An arginine on a strand stands out at this site on a bacterial peptidyl-prolyl cis-trans isomerase, a positive charge beside a patch of aromatic side chains. The binder is an 82-residue minibinder. Every structure and outcome here is computed, and nothing about binding has been measured.

Target sequence: MGKTAVIKTSRGDITVALEGNLTPKTVSNFIALAHTGFYDGLTFHRREEGFVIQGGDPNGNGSGGSGYTVDAEIVPELRHEAYVIATARLADQVNPTRASSGSQFYITLAAAPFLDGAYTVFGRVIDGTDVVDAILVGDEIVTVEIR

Starting binder: MSLEEIKKEFEEILKTENPDELIDKMLKLFKEIGVPTVTSGIQSKEGMKNLAKKYNLTLEDLRNIFMEEFEMFLKYLKDKNQ

In silico complex, binder last:
């Protein structure tokens, strides 16, 4: 799974190297959703300055998803450095295995080591960090291309 | 607010016995101090109410969710102060 995703947004393109060998379930699911057009027209519904942008929720408010979860793939090699892509998930109280949202993801704007060990990181931005920095709430995912 | 004042306020709010009031006060505190969360469903009052309904959460369950998020915040502060 040495694939690359191009997240085409209303602000430009974000190119992500997917960690298919280390997080095969998470990457396979992301690719499947991309191929079906699941992300097309969804928004980045949240931006926290100096922390993350977040998207991939068909409800556009953090409450929705794909209708299923993906097993956690939390590996020490994949840390929350700046400009990585990772999955959101429900709190430990209702989700003790820390299973990922099937669709909600965030991209870090800065290193966030306090999240290491707690969330699945599945890729890193290799081009378009300026686009990531420019994303505002309501900006759209036009489509996700797998290369 | 100092870290000691934040901890004291958090613990005081945690004692709230009305679930809606607990949620309101805690989300207000978390927004005020900038708790950096990527946990689904706890970023708004509506989200927390939906979560509580879906999973039939007790008051103690809500307290546990907020305690986990506050623990993540303390880790965040420790990392920034290295």
């Amino acid at each position: 799974m040495g694939k690359t995703a191009v997240i085409k947004t209303s602000r430009g393109d974000i190119t992500v190297a997917l960690e298919g060998n280390l997080t095969p379930k998470t990457v396979s699911n992301f690719i499947a959703l991309a191929h079906t057009g699941f992300y097309d027209g969804l928004t980045f519904h949240r931006r926290e300055e100096g922390f993350v942008i977040q998207g991939g929720d068909p409800n556009g408010n953090g409450s929705g998803g794909s209708g299923y979860t993906v097993d956690a793939e939390i590996v020490p090699e994949l840390r929350h450095e700046a400009y990585v892509i990772a999955t959101a998930r429900l709190a430990d109280q209702v989700n003790p295995t820390r299973a990922s949202s099937g669709s909600q993801f965030y991209i870090t704007l800065a290193a966030a080591p306090f999240l290491d060990g707690a969330y699945t990181v599945f890729g890193r931005v290799i081009d378009g960090t300026d686009v990531v920095d420019a994303i505002l709430v309501g900006d759209e995912i036009v489509t996700v291309e797998i290369r | 607010m100092s870290l000691e004042e934040i901890k004291k306020e958090f613990e005081e709010i945690l004692k709230t016995e009305n679930p809606d009031e607990l949620i309101d006060k805690m989300l207000k505190l978390f927004k005020e101090i900038g708790v950096p969360t990527v946990t689904s469903g706890i970023q708004s009052k509506e989200g927390m109410k939906n979560l509580a309904k879906k999973y039939n959460l007790t008051l103690e369950d809500l307290r546990n969710i907020f305690m986990e998020e506050f623990e993540m915040f303390l880790k965040y502060l420790k990392d920034k102060n290295q």

At the start, a binder loop runs past that arginine, Arg46, and sets its Val38 among target Phe51, Val52, Tyr106, Leu115 and Tyr119. The binder's fourth helix reaches from target Gln93 to Phe114. Every replacement is in the binder, and each variant is built on and compared with the current lead, initially the starting design.

Problem: Keep, cut or indifferent on p.Ser40Tyr, p.Gly41Tyr and p.Asn64Lys together?

Solution: Cut; predicted binding worsens. In the loop, Tyr40 retains the backbone pairing with target Arg89 and touches more residues, but loses serine's additional hydrogen bond to that backbone. Tyr41 meets target Leu90, and Lys64, in the fourth helix, still lies against target Gln93. Binder Val38 loses target Val52, so two new rings may crowd the loop, though no replacement is tested alone.

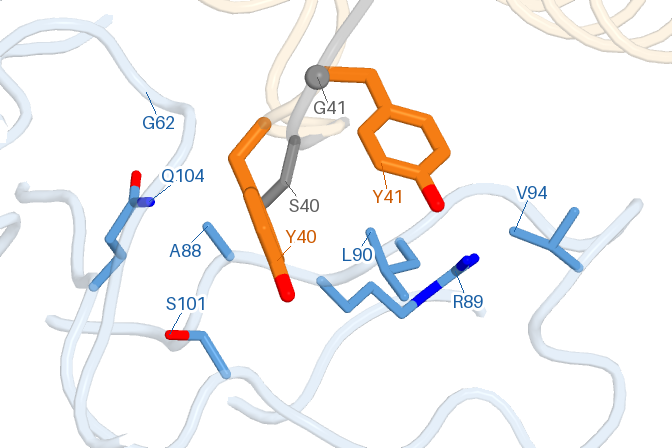
Replacements p.Ser40Tyr and p.Gly41Tyr near target Arg89 and Leu90, with old side chains gray, new ones orange and target residues blue. These views use one predicted model apiece and draw its polar contacts as dashes; the text counts only contacts that most of the models share.

Problem: Is the p.Lys75Arg variant predicted to bind the target more tightly than the current lead?

Solution: No, predicted binding is essentially unchanged, and lysine stays. Lys75, in the fourth helix, rests against target Phe114, whereas arginine only grazes it. The charge is conserved, and this contact seems to matter little.

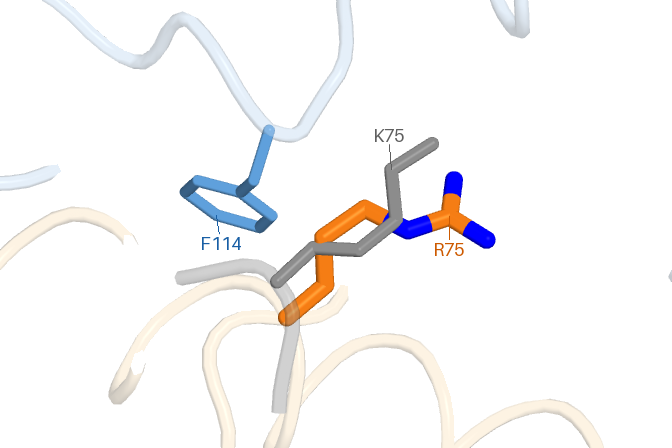
Replacement p.Lys75Arg beside target Phe114.

Problem: Can a variant with p.Ser40Glu and p.Asp79Tyr out-bind the current lead?

Solution: Yes, it is predicted to, and both are carried forward. Glu40 keeps the backbone pairing with target Arg89 and hydrogen-bonds to target Ser101 and the Leu90 backbone. In the fourth helix, Tyr79 gives up aspartate's hydrogen bond to the target Phe114 backbone but lies against both Pro113 and Phe114. An aromatic ring plausibly suits that nonpolar surface, although either replacement could supply the gain.

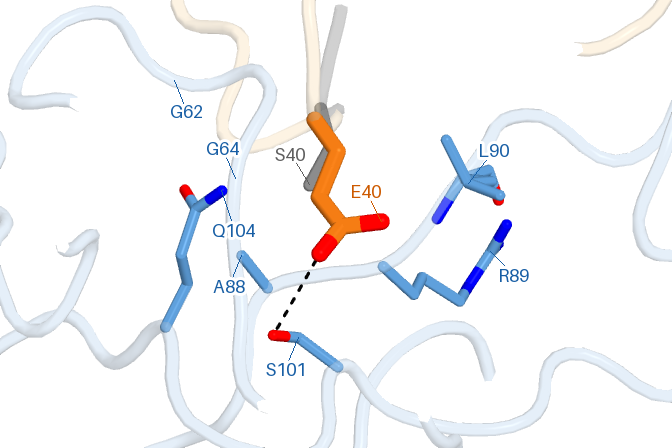
Replacement p.Ser40Glu with target Ala88, Arg89, Leu90 and Ser101.

Problem: Quick question: do p.Pro36Glu and p.Leu57Gln improve binding?

Solution: No, modelled binding is far worse, and the binder takes a different pose. Loop residue Pro36 sits against target Phe51 and Phe114; Glu36 merely brushes target Arg47, Glu48 and Glu49. In another loop, position 57 trades a faint touch on target Val94 for a hydrogen bond to target Asn61. Losing a rigid, nonpolar ring from the aromatic patch is a plausible cause, but the two effects cannot be separated.

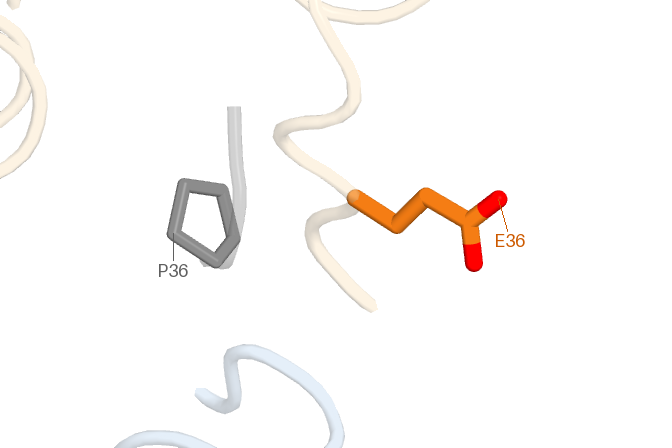
Replacement p.Pro36Glu, with the old binder laid onto the new pose and no target residue close enough to draw.

Problem: With p.Gly47Met, would the binder hold the target more firmly?

Solution: No, less firmly, by prediction. Gly47, in the third helix, just skims target Asn61 and Ser63. Methionine reaches target Gly62, but binder Tyr55 loses target Leu90 and binder Tyr79 loses target Phe114. A side chain here may push the binder away from contacts elsewhere.

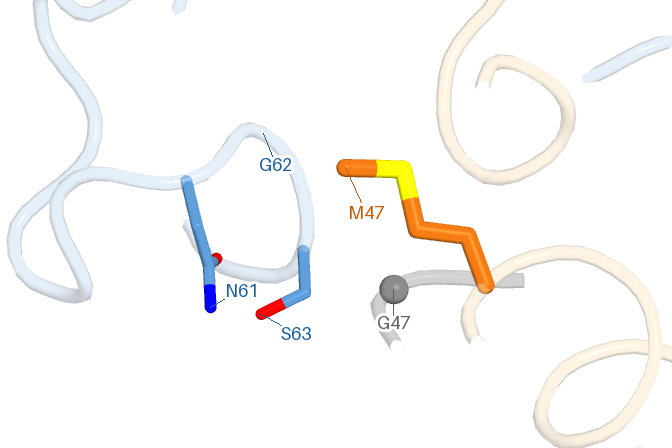
Replacement p.Gly47Met beside target Asn61, Gly62 and Ser63.

Problem: Any binding penalty from p.Glu69Leu?

Solution: None is predicted, and no bonus either, so glutamate stays. Glu69, in the fourth helix, hardly reaches target Tyr119, and leucine finds no lasting partner. Binder Asp61 loses some contact with target Gln93, at no evident cost. A hydrophobic side chain presumably gains little with nothing to bury against.

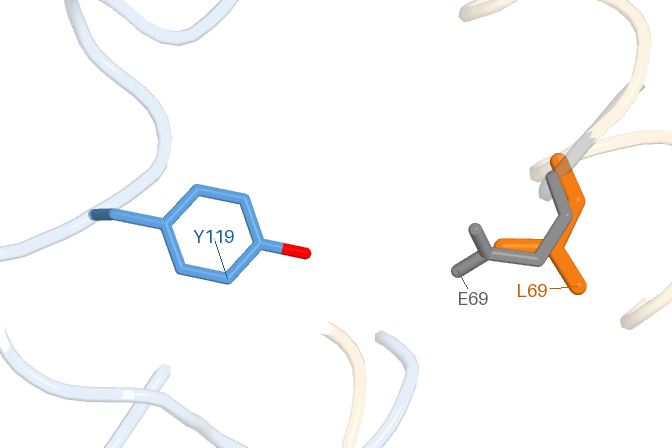
Replacement p.Glu69Leu near target Tyr119.

Problem: What is the call on p.Glu40Tyr with p.Glu68Ala: keep, cut or indifferent?

Solution: Cut; computed binding worsens. Tyr40 adds contact with target Gln104 but forfeits the hydrogen bonds to target Leu90 and Ser101. Ala68, in the fourth helix, removes a like-charge pairing with target Asp92, along with a hydrogen bond to its backbone. Binder Asp61 also lets go of target Gln93. Both Tyr40 variants fare worse, which suggests that bulk cannot replace polar bonds here, though both carry other replacements.

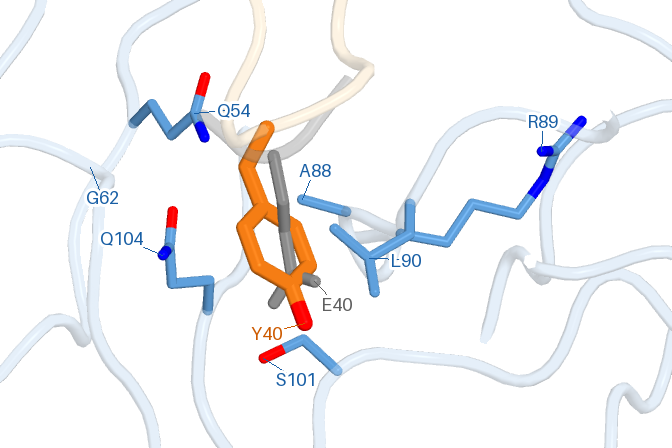
Replacement p.Glu40Tyr among target Arg89, Leu90, Ser101 and Gln104.

Problem: Does the p.Gln43His variant bind more tightly than the current lead?

Solution: Yes, it is predicted to bind more tightly, and it becomes the current lead. Gln43, in the loop, lies against target Arg46; histidine keeps that contact and adds target His45. Its flat ring may fit these strand residues better than a flexible amide does.

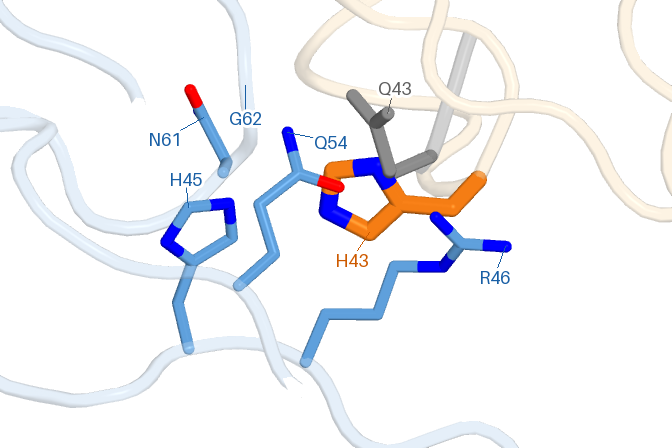
Replacement p.Gln43His next to target His45 and Arg46.

Problem: Can the p.Thr37Glu variant out-bind the current lead?

Solution: No, it falls far short in the prediction. Loop residue Thr37 hydrogen-bonds to target Arg46 through its backbone. Glutamate keeps that bond and adds a salt bridge to the same arginine, so the contacts do not explain the loss. Threonine's short, branched side chain may help shape the loop.

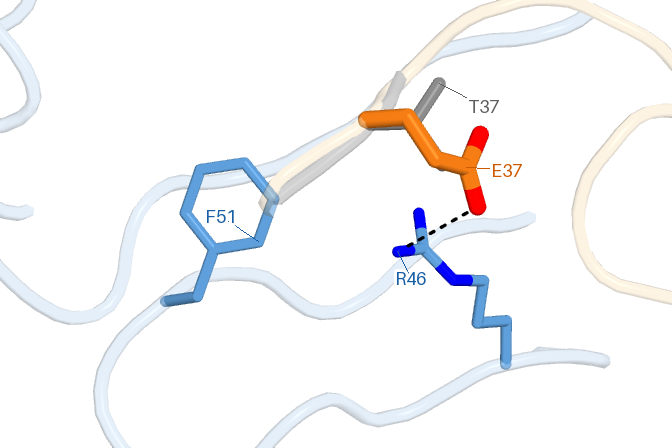
Replacement p.Thr37Glu with target Arg46 and Phe51.

Problem: Briefly, do p.Val35Ile, p.Glu46Asn and p.Leu57Ala make the binder bind better?

Solution: No, it is expected to bind far worse. Loop residue 35 remains at the fringe of target Arg46, now also skimming Phe51, and third-helix residue 46 remains at the fringe of target Asn61. Ala57 loses leucine's light contact with target Val94. Elsewhere, binder His43 gains target Asn61 and binder Val38 loses target Leu115. A disturbed fit around Val38 might contribute, but these small shifts do not identify a culprit.

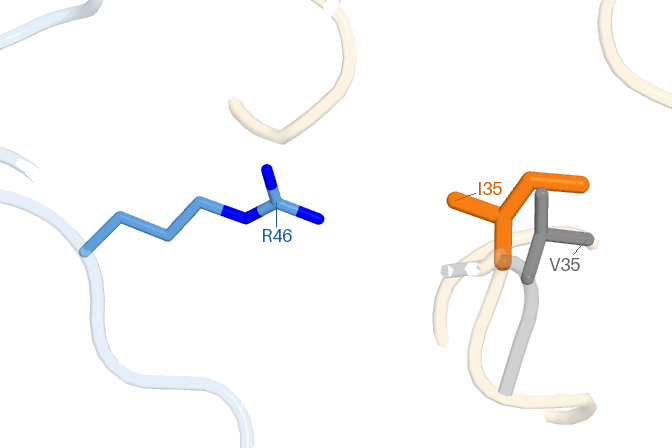
Replacement p.Val35Ile near target Arg46.

Problem: Would p.Thr37Arg, p.His43Gln and p.Tyr79Trp together give a firmer hold?

Solution: No, the modelled hold is far less firm. Arg37 keeps the backbone bond but brings a positive charge close to target Arg46. Gln43 gives up target His45, undoing an earlier gain, while Trp79 extends to target Ala111. Blame cannot be assigned, but both charges at position 37 now appear in large losses, so side-chain length or shape may matter more than sign.

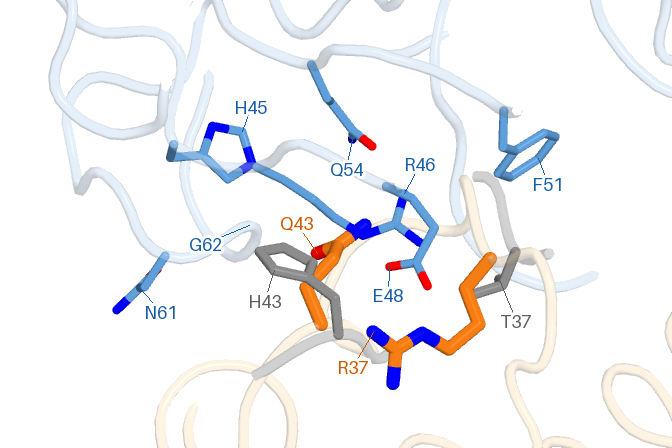
Replacements p.His43Gln and p.Thr37Arg around target His45, Arg46 and Phe51.

Problem: Does p.Thr39Asn carry a binding penalty?

Solution: None; it is a predicted bonus and is carried forward. Loop residue Thr39 touches target Leu90 and Ala91 and hydrogen-bonds to target Tyr119. Asparagine leaves Leu90, keeps Ala91 and the hydrogen bond, and also settles against Tyr119. Its planar amide probably fits more snugly beside the ring.

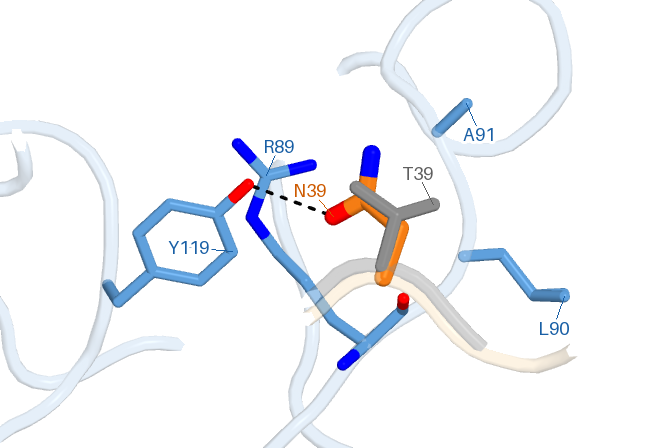
Replacement p.Thr39Asn with target Leu90, Ala91 and Tyr119.

Problem: Keep, cut or indifferent on p.Ser44Asn, p.Met48Leu and p.Asn50Glu?

Solution: Keep all three; predicted binding improves. Loop position 44 stays against target Asn61, and third-helix position 48 has no lasting target contact either way. In the same helix, Asn50 only skims target Asn61 and Ser63, whereas the longer glutamate hydrogen-bonds to both. Those bonds are the likeliest explanation, though Glu50 is not tested alone. Binder Glu40 also gains target Gln104, while binder His43 slips off target His45.

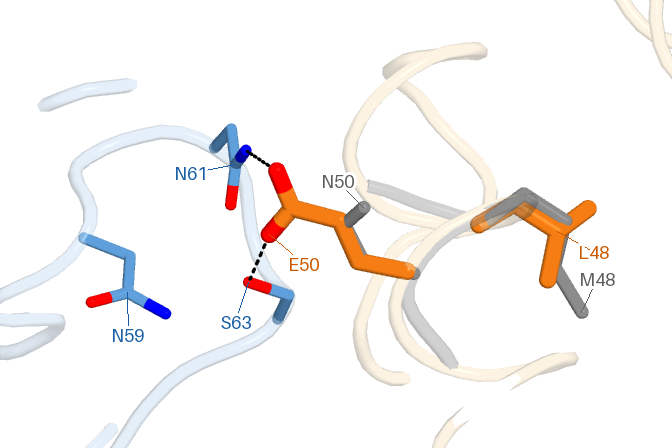
Replacements p.Asn50Glu and p.Met48Leu, with target Asn59, Asn61 and Ser63.

Problem: Is binding to the target tighter with p.Asp61Glu than in the current lead?

Solution: No, computed binding is weaker. Binder Asp61, in the fourth helix, hydrogen-bonds to target Gln93. Glutamate still touches Gln93 but loses the bond, and binder Asn64 forms one instead. Binder Glu40 also shifts from target Gln104 to Ser101. With charge unchanged, the extra methylene probably misplaces the carboxylate.

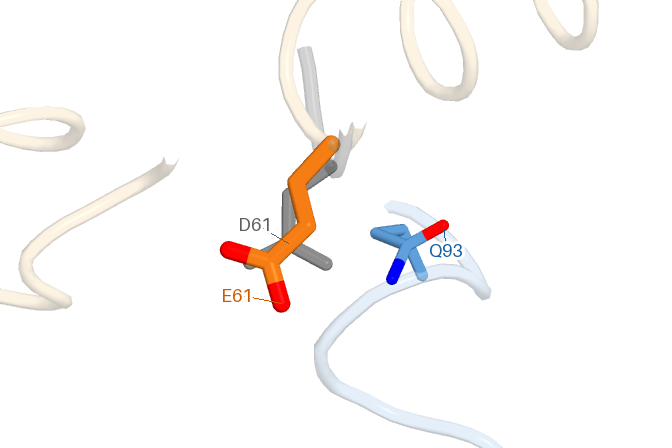
Replacement p.Asp61Glu beside target Gln93.

Problem: Can a variant combining p.Tyr55Lys, p.Asp61Glu and p.Tyr76Ser out-bind the current lead?

Solution: No, it is predicted to fall far short. Lys55, in the third helix, scarcely reaches target Leu90, where tyrosine rests. Glu61 again loses the bond to target Gln93, and Ser76, in the fourth helix, still touches target Phe114 but with no ring. Binder Asn44 and Glu50 also lose contact surface at target Asn61 and Ser63. The loss exceeds that of p.Asp61Glu alone, suggesting that at least one tyrosine matters.

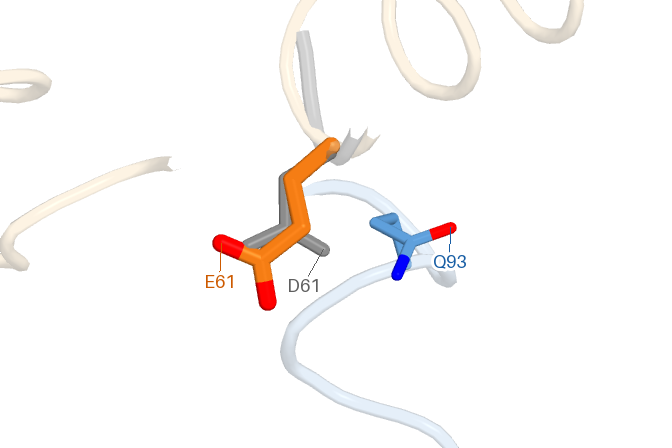
Replacement p.Asp61Glu with target Gln93.

Problem: In short, do p.Gly47Ala and p.Glu68Arg make binding better?

Solution: No, it is modelled as worse. Ala47 presses against target Asn61 and Ser63, while binder Asn44 loses its contact and Glu50 its hydrogen bond with Asn61. Arg68 forms a salt bridge with target Asp92, but loses the bond to its backbone and approaches the like charge of target Arg98. Binder Asp61 also loses its bond to target Gln93. Crowding at 47 would fit the methionine result, and the lost backbone bond would fit the Ala68 result; either could be responsible.

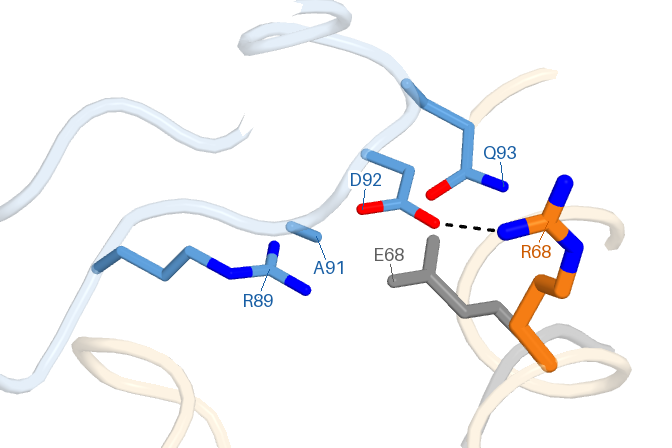
Replacement p.Glu68Arg near target Ala91, Asp92 and Gln93.

Problem: Given p.Asn44Leu and p.Glu50Tyr, would the binder hold on more firmly?

Solution: No, far less firmly, according to the prediction. Leu44 still meets target Asn61 but offers that amide only a nonpolar surface. Tyr50 lies against target Ser63 without either of glutamate's hydrogen bonds. This polar target loop appears to favor polar partners, though the two replacements are not separated.

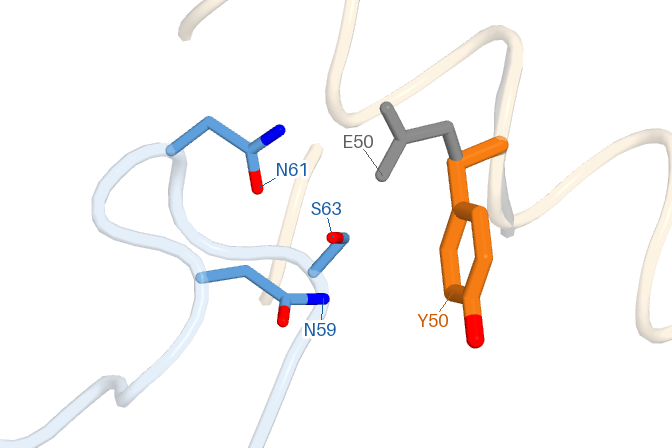
Replacement p.Glu50Tyr with target Asn59, Asn61 and Ser63.

The best design overall carries p.Thr39Asn, p.Ser40Glu, p.Gln43His, p.Ser44Asn, p.Met48Leu, p.Asn50Glu and p.Asp79Tyr. It is predicted to bind far better than the start, with a confidently modelled interface.

Final binder: MSLEEIKKEFEEILKTENPDELIDKMLKLFKEIGVPTVNEGIHNKEGLKELAKKYNLTLEDLRNIFMEEFEMFLKYLKYKNQ

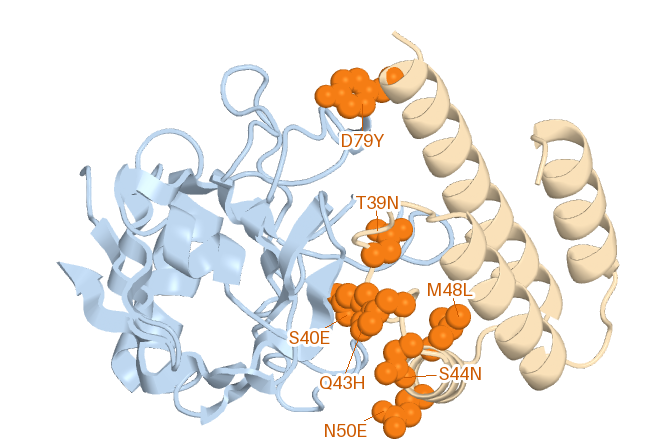
The whole final complex, with the target pale blue, the binder pale orange and side chains that differ from the start as orange spheres.

The predictions favor a binder loop that fits the site closely: Pro36 against target Phe51 and Phe114, Thr37 with its backbone bonded to target Arg46, and Val38, never varied, in the hydrophobic patch. The loop continues with an amide at 39 for target Tyr119, glutamate at 40 pairing backbones with target Arg89, and histidine at 43 against target Arg46.

On the polar flanks, they favor binder Asn44 and Glu50 facing target Asn61 and Ser63, with glycine at 47 leaving room. The short binder Asp61 suits target Gln93, and binder Glu68 bonds to the target Asp92 backbone despite the like charge. Binder tyrosines at 55, 76 and 79 cover nonpolar target Leu90, Phe114 and Pro113, although most of these choices are tested only in combination.

The predictions discourage long charged side chains at binder position 37, added bulk at 47 and a longer acid at 61. Less certainly, they discourage tyrosine at 40, 41 or 50 and replacing Pro36 or Leu57. A new salt bridge is not enough by itself: both variants that gain one are predicted to bind worse.